# Reshaping a minibinder against a RimJ/RimL N-acetyltransferase

Target, a RimJ/RimL family protein N-acetyltransferase from Streptomycetaceae: MNDVDNVALRPVAEDDLPVLNGMLGSAEVRAPFQWFGWSDPGRMARGFAENGLLGPENSMLMVVSGAETLGFVSWRKIDVAGTYFWNMGIMLLPAARGRGVGTRAQQLLVRYLFAHTPVVRIEADTDKDNIAEQRALEKAGFTQEGLMRSVVFRDGQWRDAYLYGIVRDDLK

Starting binder, 74 residues: MLTEEDAEKLKRIAEEAGKKYPNYNVSVLRMYDDDGRPLIKAVLHVKDEEGEIVRVIRFQLYEDGELKVKVRDF

Co-folded model of the target and the binder:
């Protein structure tokens, strides 16, 4: 099938912007769990012009295999009591799903963030019904820490999500 | 009420289960299940020789003494 050993992360390049805009603006691509309605279609281009989509508060990297674009990962800063940790996310193109790409991309991002930032904790959350992402997070070393009730409004209903965490010592 | 002694006991159970594997990690946390019941969870991550997780075993101890064990293979 695919060889997940070829999955890699890299910075967003200008030529990636059309595919990012296509993904973020597509209900079909973001369904069933990540479509929340339309948002500013110029946001990625402005963010890229500002700092290459690599900033102190919000960042993203492309998920690729050779020349093939598979999706992106992202992380955002969560400030807590004079320190911080990361909340990370992932969005894959439909053709990249179900191939182990999500597990590998999230493993790579966790190792990157622990290697290059001083945080001791990374979080992720996913819809209670998103079994594929729940499995990918567990295989990537995350521990399910709780149910967040009514945390996301999607398709006319308040939805629950599971919170996952990984701490630096988990990688020993 | 679930005590720190209960958490240590559950951790030891998970670590004993992990010793039959070449690589493993145990985490322990307090949480609530989907129905709001408080529990202590010990999570045993079983790893192959390359460090990839191949099995997760969850030990869940409730206030009434119920112990659930759930296994997921990858």
């Amino acid at each position: 099938m695919n060889d997940v050993d070829n999955v890699a992360l890299r910075p967003v390049a200008e030529d990636d912007l059309p595919v990012l805009n296509g993904m973020l603006g597509s209900a079909e691509v973001r369904a069933p769990f990540q479509w929340f309605g339309w948002s500013d279609p110029g946001r990625m281009a402005r963010g890229f012009a500002e700092n290459g989509l690599l900033g102190p508060e919000n960042s993203m990297l492309m998920v690729v295999s050779g020349a093939e674009t598979l999706g992106f990962v992202s992380w955002r800063k969560i400030d807590v009591a004079g320190t911080y940790f990361w909340n990370m996310g992932i969005m894959l193109l439909p053709a990249a799903r179900g191939r182990g790409v999500g597990t590998r991309a999230q493993q790579l991002l966790v190792r990157y963030l622990f290697a290059h930032t001083p945080v001791v904790r990374i979080e992720a959350d996913t819809d209670k019904d998103n079994i594929a992402e729940q499995r990918a997070l567990e295989k990537a070393g995350f521990t399910q820490e709780g149910l967040m009730r009514s945390v996301v409004f999607r398709d006319g209903q308040w939805r629950d999500a599971y919170l996952y965490g990984i701490v630096r010592d988990d990688l020993k | 009420m679930l005590t720190e002694e209960d958490a240590e006991k559950l951790k030891r159970i998970a670590e004993e289960a992990g010793k039959k594997y070449p690589n493993y990690n145990v985490s322990v946390l307090r949480m609530y299940d989907d129905d709001g019941r408080p529990l202590i969870k010990a999570v045993l991550h079983v790893k192959d020789e390359e460090g990839e997780i191949v099995r997760v075993i969850r030990f869940q101890l409730y206030e009434d003494g119920e112990l659930k064990v759930k296994v997921r293979d990858f």

The site combined helical target residues, including Q107, R135, E138 and K139, with a short loop at G141 and F142 and a strand from T143 to L147. Target Y162 and D170 lay alongside. The binder approached this surface with four strands and their adjoining loops.

All structures and binding outcomes here were computed, and none was checked by experiment. Each step applied replacements to the reference, the best design up to that point, and was compared with it.

## The central strands and neighbouring loops

Step 1 made the replacement H45K in binder strand 2, where the histidine only grazed target E138, G141, F142 and T143. With H45K adopted, the target was predicted to be held more tightly, and the variant became the reference. K45 formed hydrogen bonds to the target's G141 backbone and to T143. A long, flexible side chain ending in an amine probably reached acceptors that the histidine ring could not engage well.

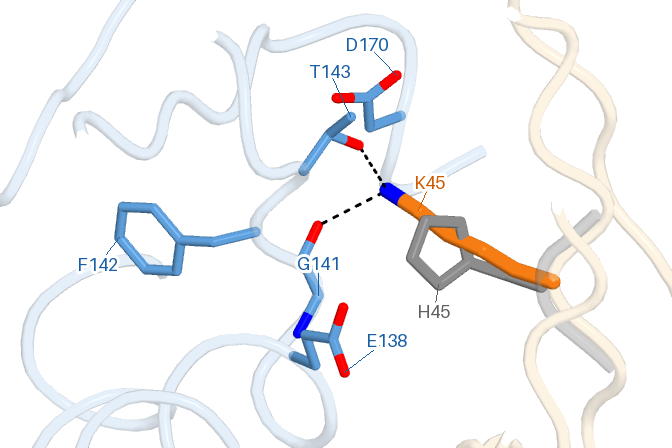
H45K near target E138, G141, F142, T143 and D170, with the old side chain in gray, the new one in orange and target residues in blue. Throughout, dashed lines are the polar contacts of just the one model drawn; the description keeps to bonds found in a majority of the models.

Step 2 tried I53V/V56L. Binder I53, in a loop, bonded to target K139 through its backbone, while V56 in strand 3 had no lasting contact. Predicted recognition of the target improved, and both replacements were kept. V53 made a backbone-to-backbone hydrogen bond with target K139 and also rested against it, while L56 reached target E138.

Elsewhere, binder N25, S27 and K47 engaged target D170, but binder E52 lost its hydrogen bond to Q107 and binder R58 its salt bridge to E138. A closer fit along the target helix may have outweighed those losses, although neither replacement could be credited alone.

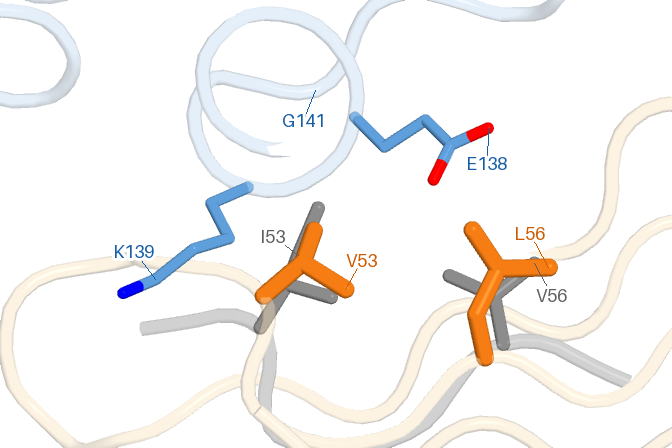
I53V/V56L beside target E138, K139 and G141.

Step 3 combined D34L/E50T/V53I, all in binder loops. D34 lay against target L147 and Y162 and hydrogen-bonded to the latter, the E50 backbone bonded to target R111, and V53 held target K139. Together these replacements greatly weakened the modelled interaction, so the reference stood. No reliable bound arrangement emerged. Losing the aspartate's bond to the tyrosine was a plausible cause, but it could not be separated from the other changes.

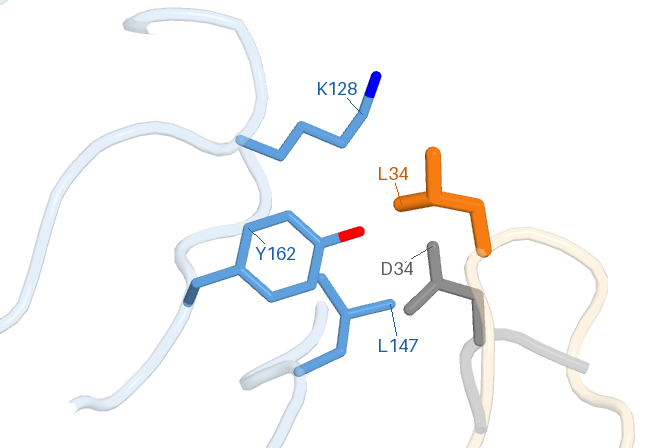
D34L with target K128, L147 and Y162.

## Binder strand 1

Step 4 introduced M1G/L29F. Binder M1 had no persistent contact, whereas L29 sat against target T143 and E145. Once the pair was introduced, the computed interaction weakened sharply, and it was discarded. The binder could not be placed with confidence. Suspicion fell on position 29 because it faced the target, though this step alone could not settle the matter.

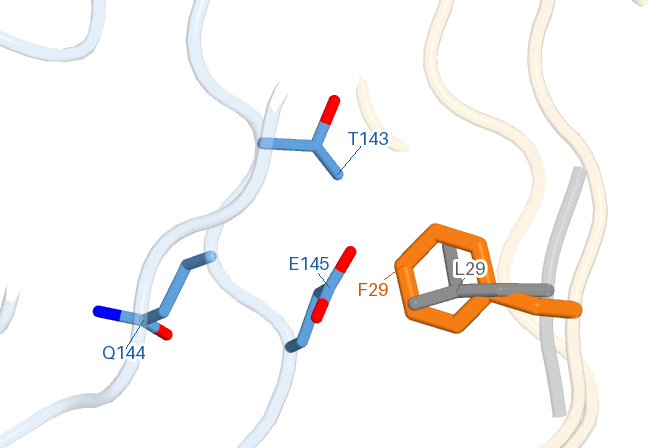
L29F opposite target T143, Q144 and E145.

Step 5 made Y24P/N25M/M31H along the same strand. Y24 brushed target K172, N25 leaned on target D170, and M31 lay against target E145. With these adopted, the target was expected to be held far more weakly, and none was retained. There was no trustworthy complex to inspect. Proline lacks a backbone amide hydrogen and often disrupts strands, but either accompanying replacement could also have disturbed a useful contact.

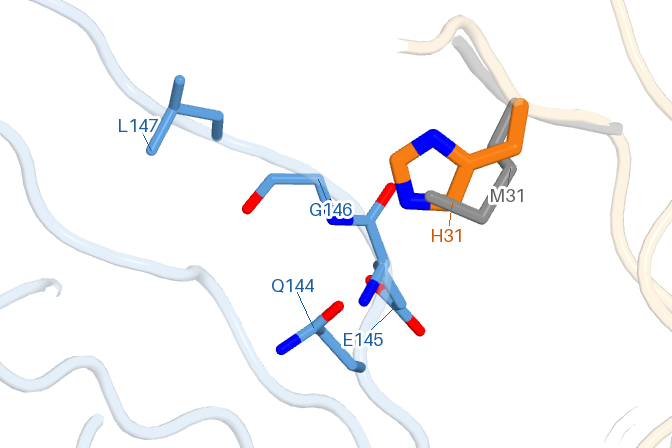
M31H, overlaid on the earlier design's pose, with target Q144, E145, G146 and L147.

Step 6 tested L29F alone, again replacing the leucine that touched target T143 and E145. Predicted recognition deteriorated severely, leaving the reference unchanged. The binding geometry was again uncertain, and the phenylalanine was thus enough to cause a large loss without M1G. Its bulky, rigid ring probably could not fit where leucine met the target strand.

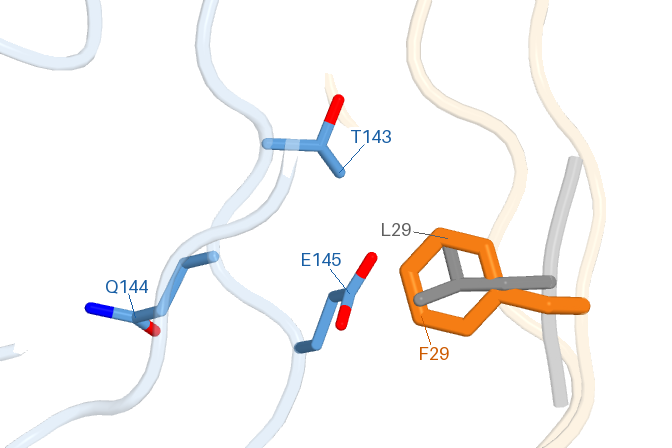
The single replacement L29F near target T143, Q144 and E145.

## The sheet facing target E138, T143 and D170

Step 7 made R58N in binder strand 3. The arginine, which had once formed a salt bridge with target E138, now only skimmed it. R58N strengthened the predicted interaction and was carried forward. N58 made no stable contact with the target, so the contacts did not explain the gain.

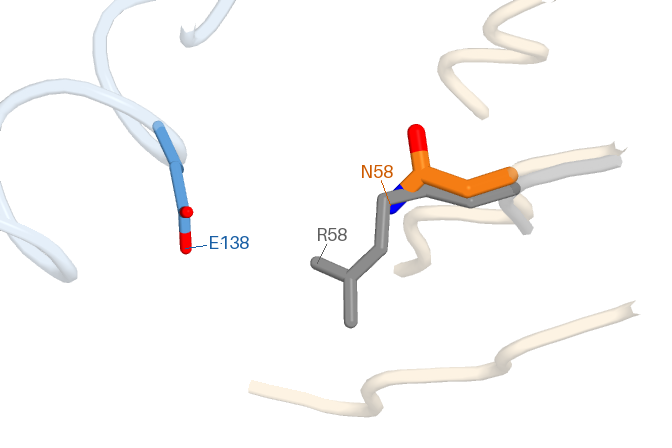
R58N and target E138.

Step 8 tried S27V/D35E/V43A. Binder S27 hydrogen-bonded to target D170, D35 had no regular partner on the target, and V43 lightly touched target T143. Once these were introduced, the modelled interaction strengthened, giving a new reference. V27 nestled against target T143 and D170, while E35 and A43 made no sustained contact. Binder K45 gained a hydrogen bond to the target's F142 backbone, and binder N25 and K47 let go of D170.

Valine can pack against a threonine methyl group, and a smaller residue at 43 may have let the sheet settle differently. The benefit could only be assigned to the set.

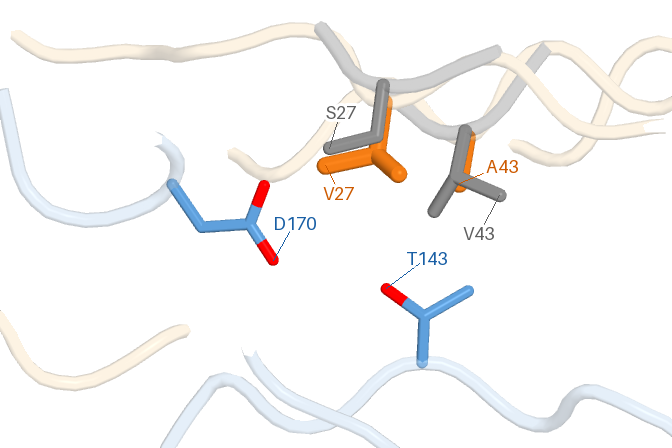
S27V and V43A with target T143 and D170.

Step 9 made K45M. The lysine was then bonding to target T143 and to the backbones of G141 and F142. With methionine in its place, the target was predicted to be held much more weakly, so lysine stayed. The variant had no dependable docked position. Methionine offers similar length and flexibility but neither charge nor a side-chain hydrogen-bond donor, which suggested that the terminal amine was what mattered.

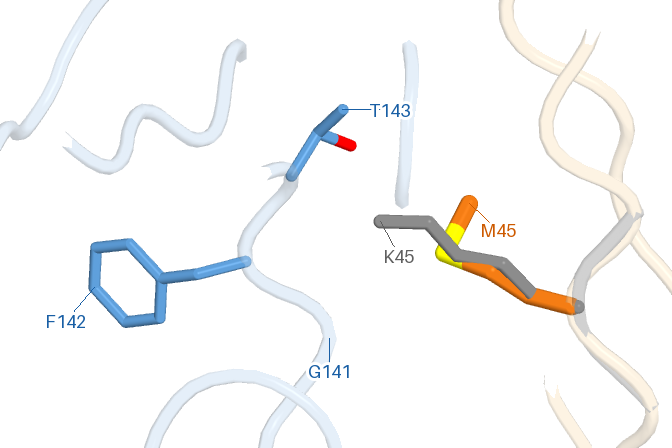
K45M, superimposed on the earlier design's pose, beside target G141, F142 and T143.

## Binder strand 2 and the loop beyond it

Step 10 introduced E52L. The binder glutamate lay against target T103 and K139 and formed a salt bridge with that lysine. Computed recognition improved, and L52 joined the reference. The leucine settled against target T103 and Q107. Binder E50 gained a backbone hydrogen bond to target Q107, although its negative charge now lay near target D5. Nonpolar packing on the helix, together with that backbone bond, was apparently worth more than the salt bridge.

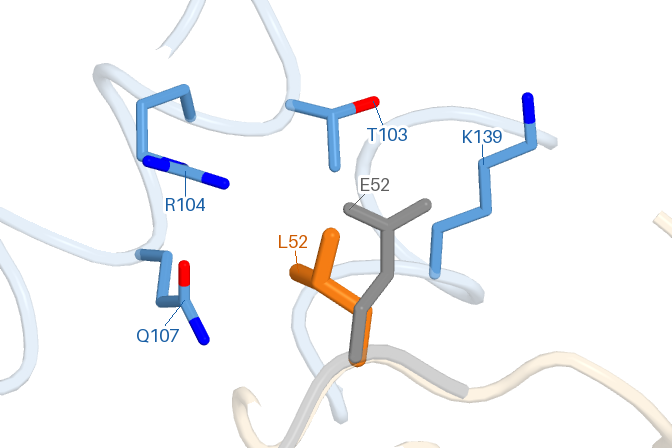
E52L among target T103, R104, Q107 and K139.

Step 11 tried G51K at the adjacent binder position, where glycine made only glancing contact with target Q107. G51K drastically weakened the predicted interaction and was dropped. No credible complex was available to show why. Glycine permits tight turns and occupies little room, so lysine may have distorted the loop or crowded the target.

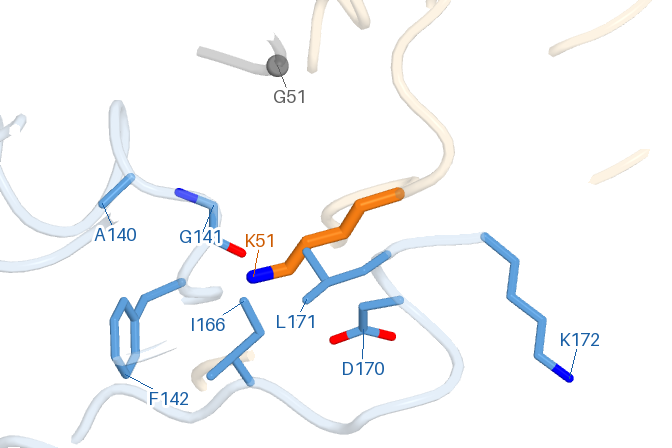
G51K, placed on the earlier design's pose, with target residues including A140, G141, F142, I166 and D170.

Step 12 made K45R, changing the donor that served target G141, F142 and T143. Once arginine was introduced, the computed interaction weakened, though less severely than with methionine, and the reference kept lysine. R45 still bonded to target T143 and the G141 backbone, but not to the F142 backbone. Positive charge alone therefore seemed insufficient: the compact lysine amine probably fitted this cluster of acceptors better than a broad, flat guanidinium group.

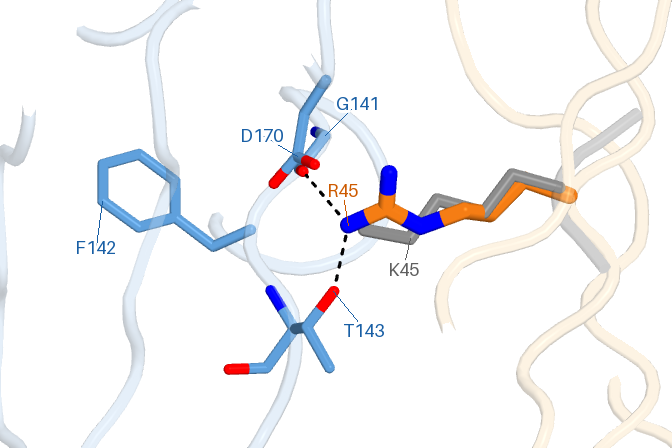
K45R with target G141, F142, T143 and D170.

Step 13 introduced V53E, where the binder valine both touched target K139 and shared a backbone hydrogen bond with it. With V53E adopted, the target was expected to be held far more loosely, so valine remained. E53 kept the backbone bond and lay against target E138 and K139. Binder K47 regained its bond to the D170 backbone, but binder V27, L29 and E50 lost contact with target D170, T143 and Q107, respectively. A carboxylate beside the acidic E138 may have shifted the binder enough to loosen the wider interface.

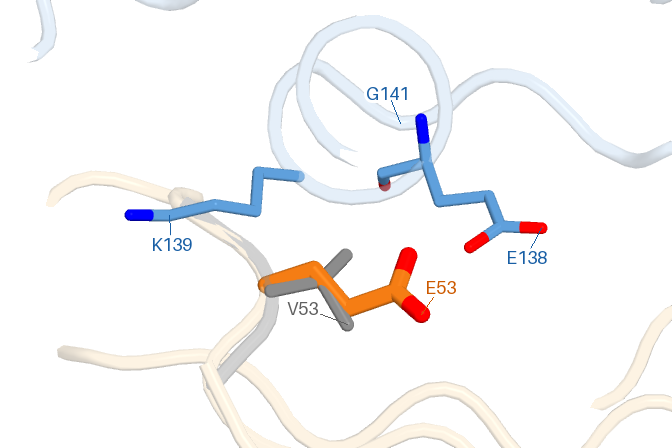
V53E next to target E138, K139 and G141.

## The target strand and the region around target D5

Step 14 made L29A, shortening the binder side chain that rested on target T143 and E145. Predicted recognition deteriorated greatly, and leucine was retained. A29 no longer kept contact with the target, and binder D34 lost its packing against target L147. Taken with L29F, this pointed to a narrow size preference, with alanine too short to reach and phenylalanine probably too large or wrongly shaped.

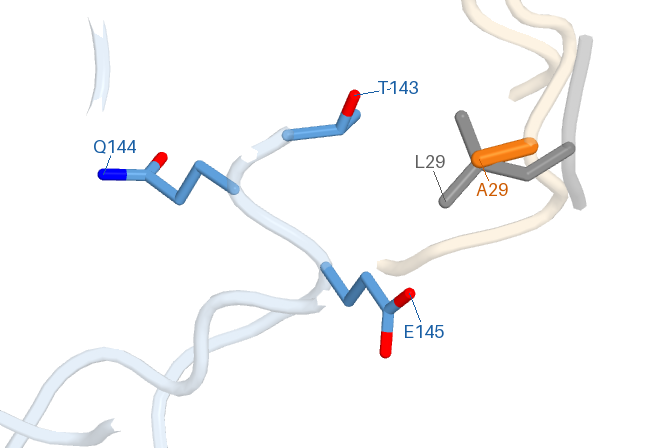
L29A facing target T143, Q144 and E145.

Step 15 tried E50Q. The binder glutamate sat near the like-charged target D5, while its backbone bonded to target Q107 and R111. E50Q left the modelled interaction about the same and was not carried forward. Q50 preserved the backbone bonds and added a hydrogen bond to target D5. That apparently favorable exchange brought no clear gain, perhaps because water screened the original repulsion and competed with the new bond.

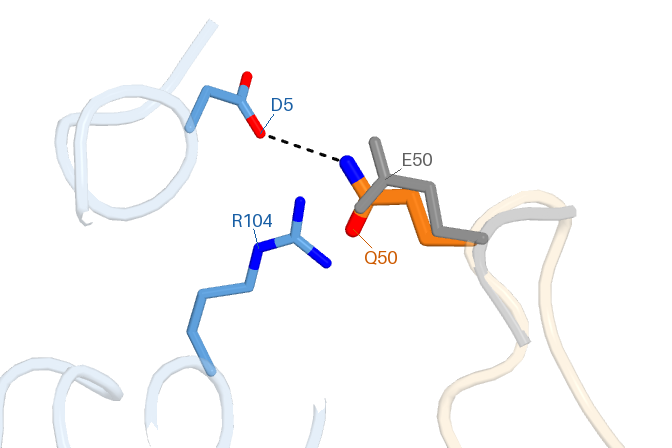
E50Q near target D5 and R104.

Step 16 made E50L, replacing the same glutamate near target D5 with a nonpolar residue. Once leucine was introduced, the predicted interaction persisted essentially unaltered, and the reference kept E50. The backbone bonds to target Q107 and R111 remained, while binder M31 lost contact with target E145. Similar results with acidic, polar and nonpolar residues suggested that position 50 worked mainly through its backbone.

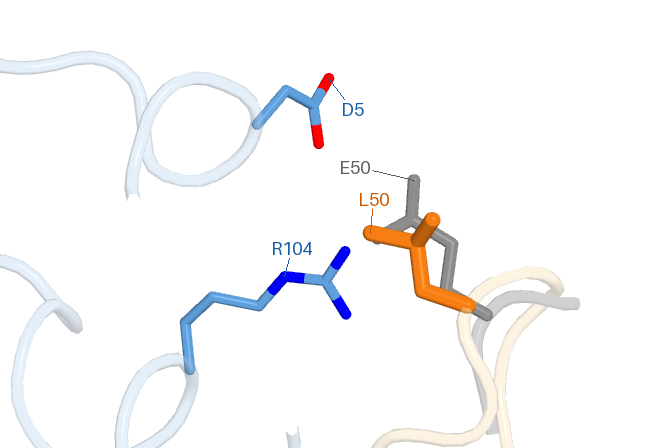
E50L with target D5 and R104.

## The whole interface

The best design was the reference established in step 10: MLTEEDAEKLKRIAEEAGKKYPNYNVVVLRMYDDEGRPLIKAALKVKDEEGLVVRLINFQLYEDGELKVKVRDF

It carried S27V/D35E/V43A/H45K/E52L/I53V/V56L/R58N. Its interface was modelled with confidence, and its predicted binding was far better than that of the starting design.

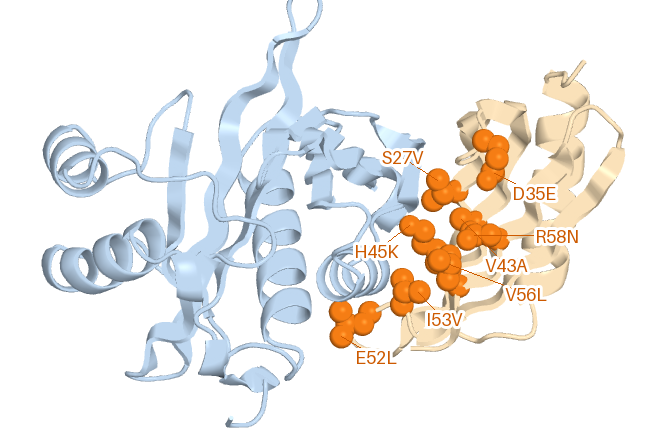
The final complex, with the target in pale blue, the binder in pale orange and side chains that differ from the start as orange spheres.

The predictions favored a binder with a precise polar anchor and well-fitted aliphatic packing around it. The clearest preferences were lysine at binder position 45, donating hydrogen bonds to target G141, F142 and T143, leucine at 29 against target T143 and E145, and leucine at 52 against target T103 and Q107. Glycine at 51 was preferred to lysine, and valine at 53, beside target K139, to glutamate.

Binder V27 and L56 added packing, though each arrived in a combined step, and D34 at target Y162 was never changed alone. Binder K41 bonded to the target's Q144 backbone, and binder R72 and F74 covered the helix around R135 and E138, but these positions went untested. Position 50 tolerated varied side chains, and position 58 did better with asparagine than arginine.

The predictions argued against removing or broadening the amine at binder position 45, making 29 either tiny or aromatic, putting a long side chain at 51, and placing an acid at 53 beside target E138.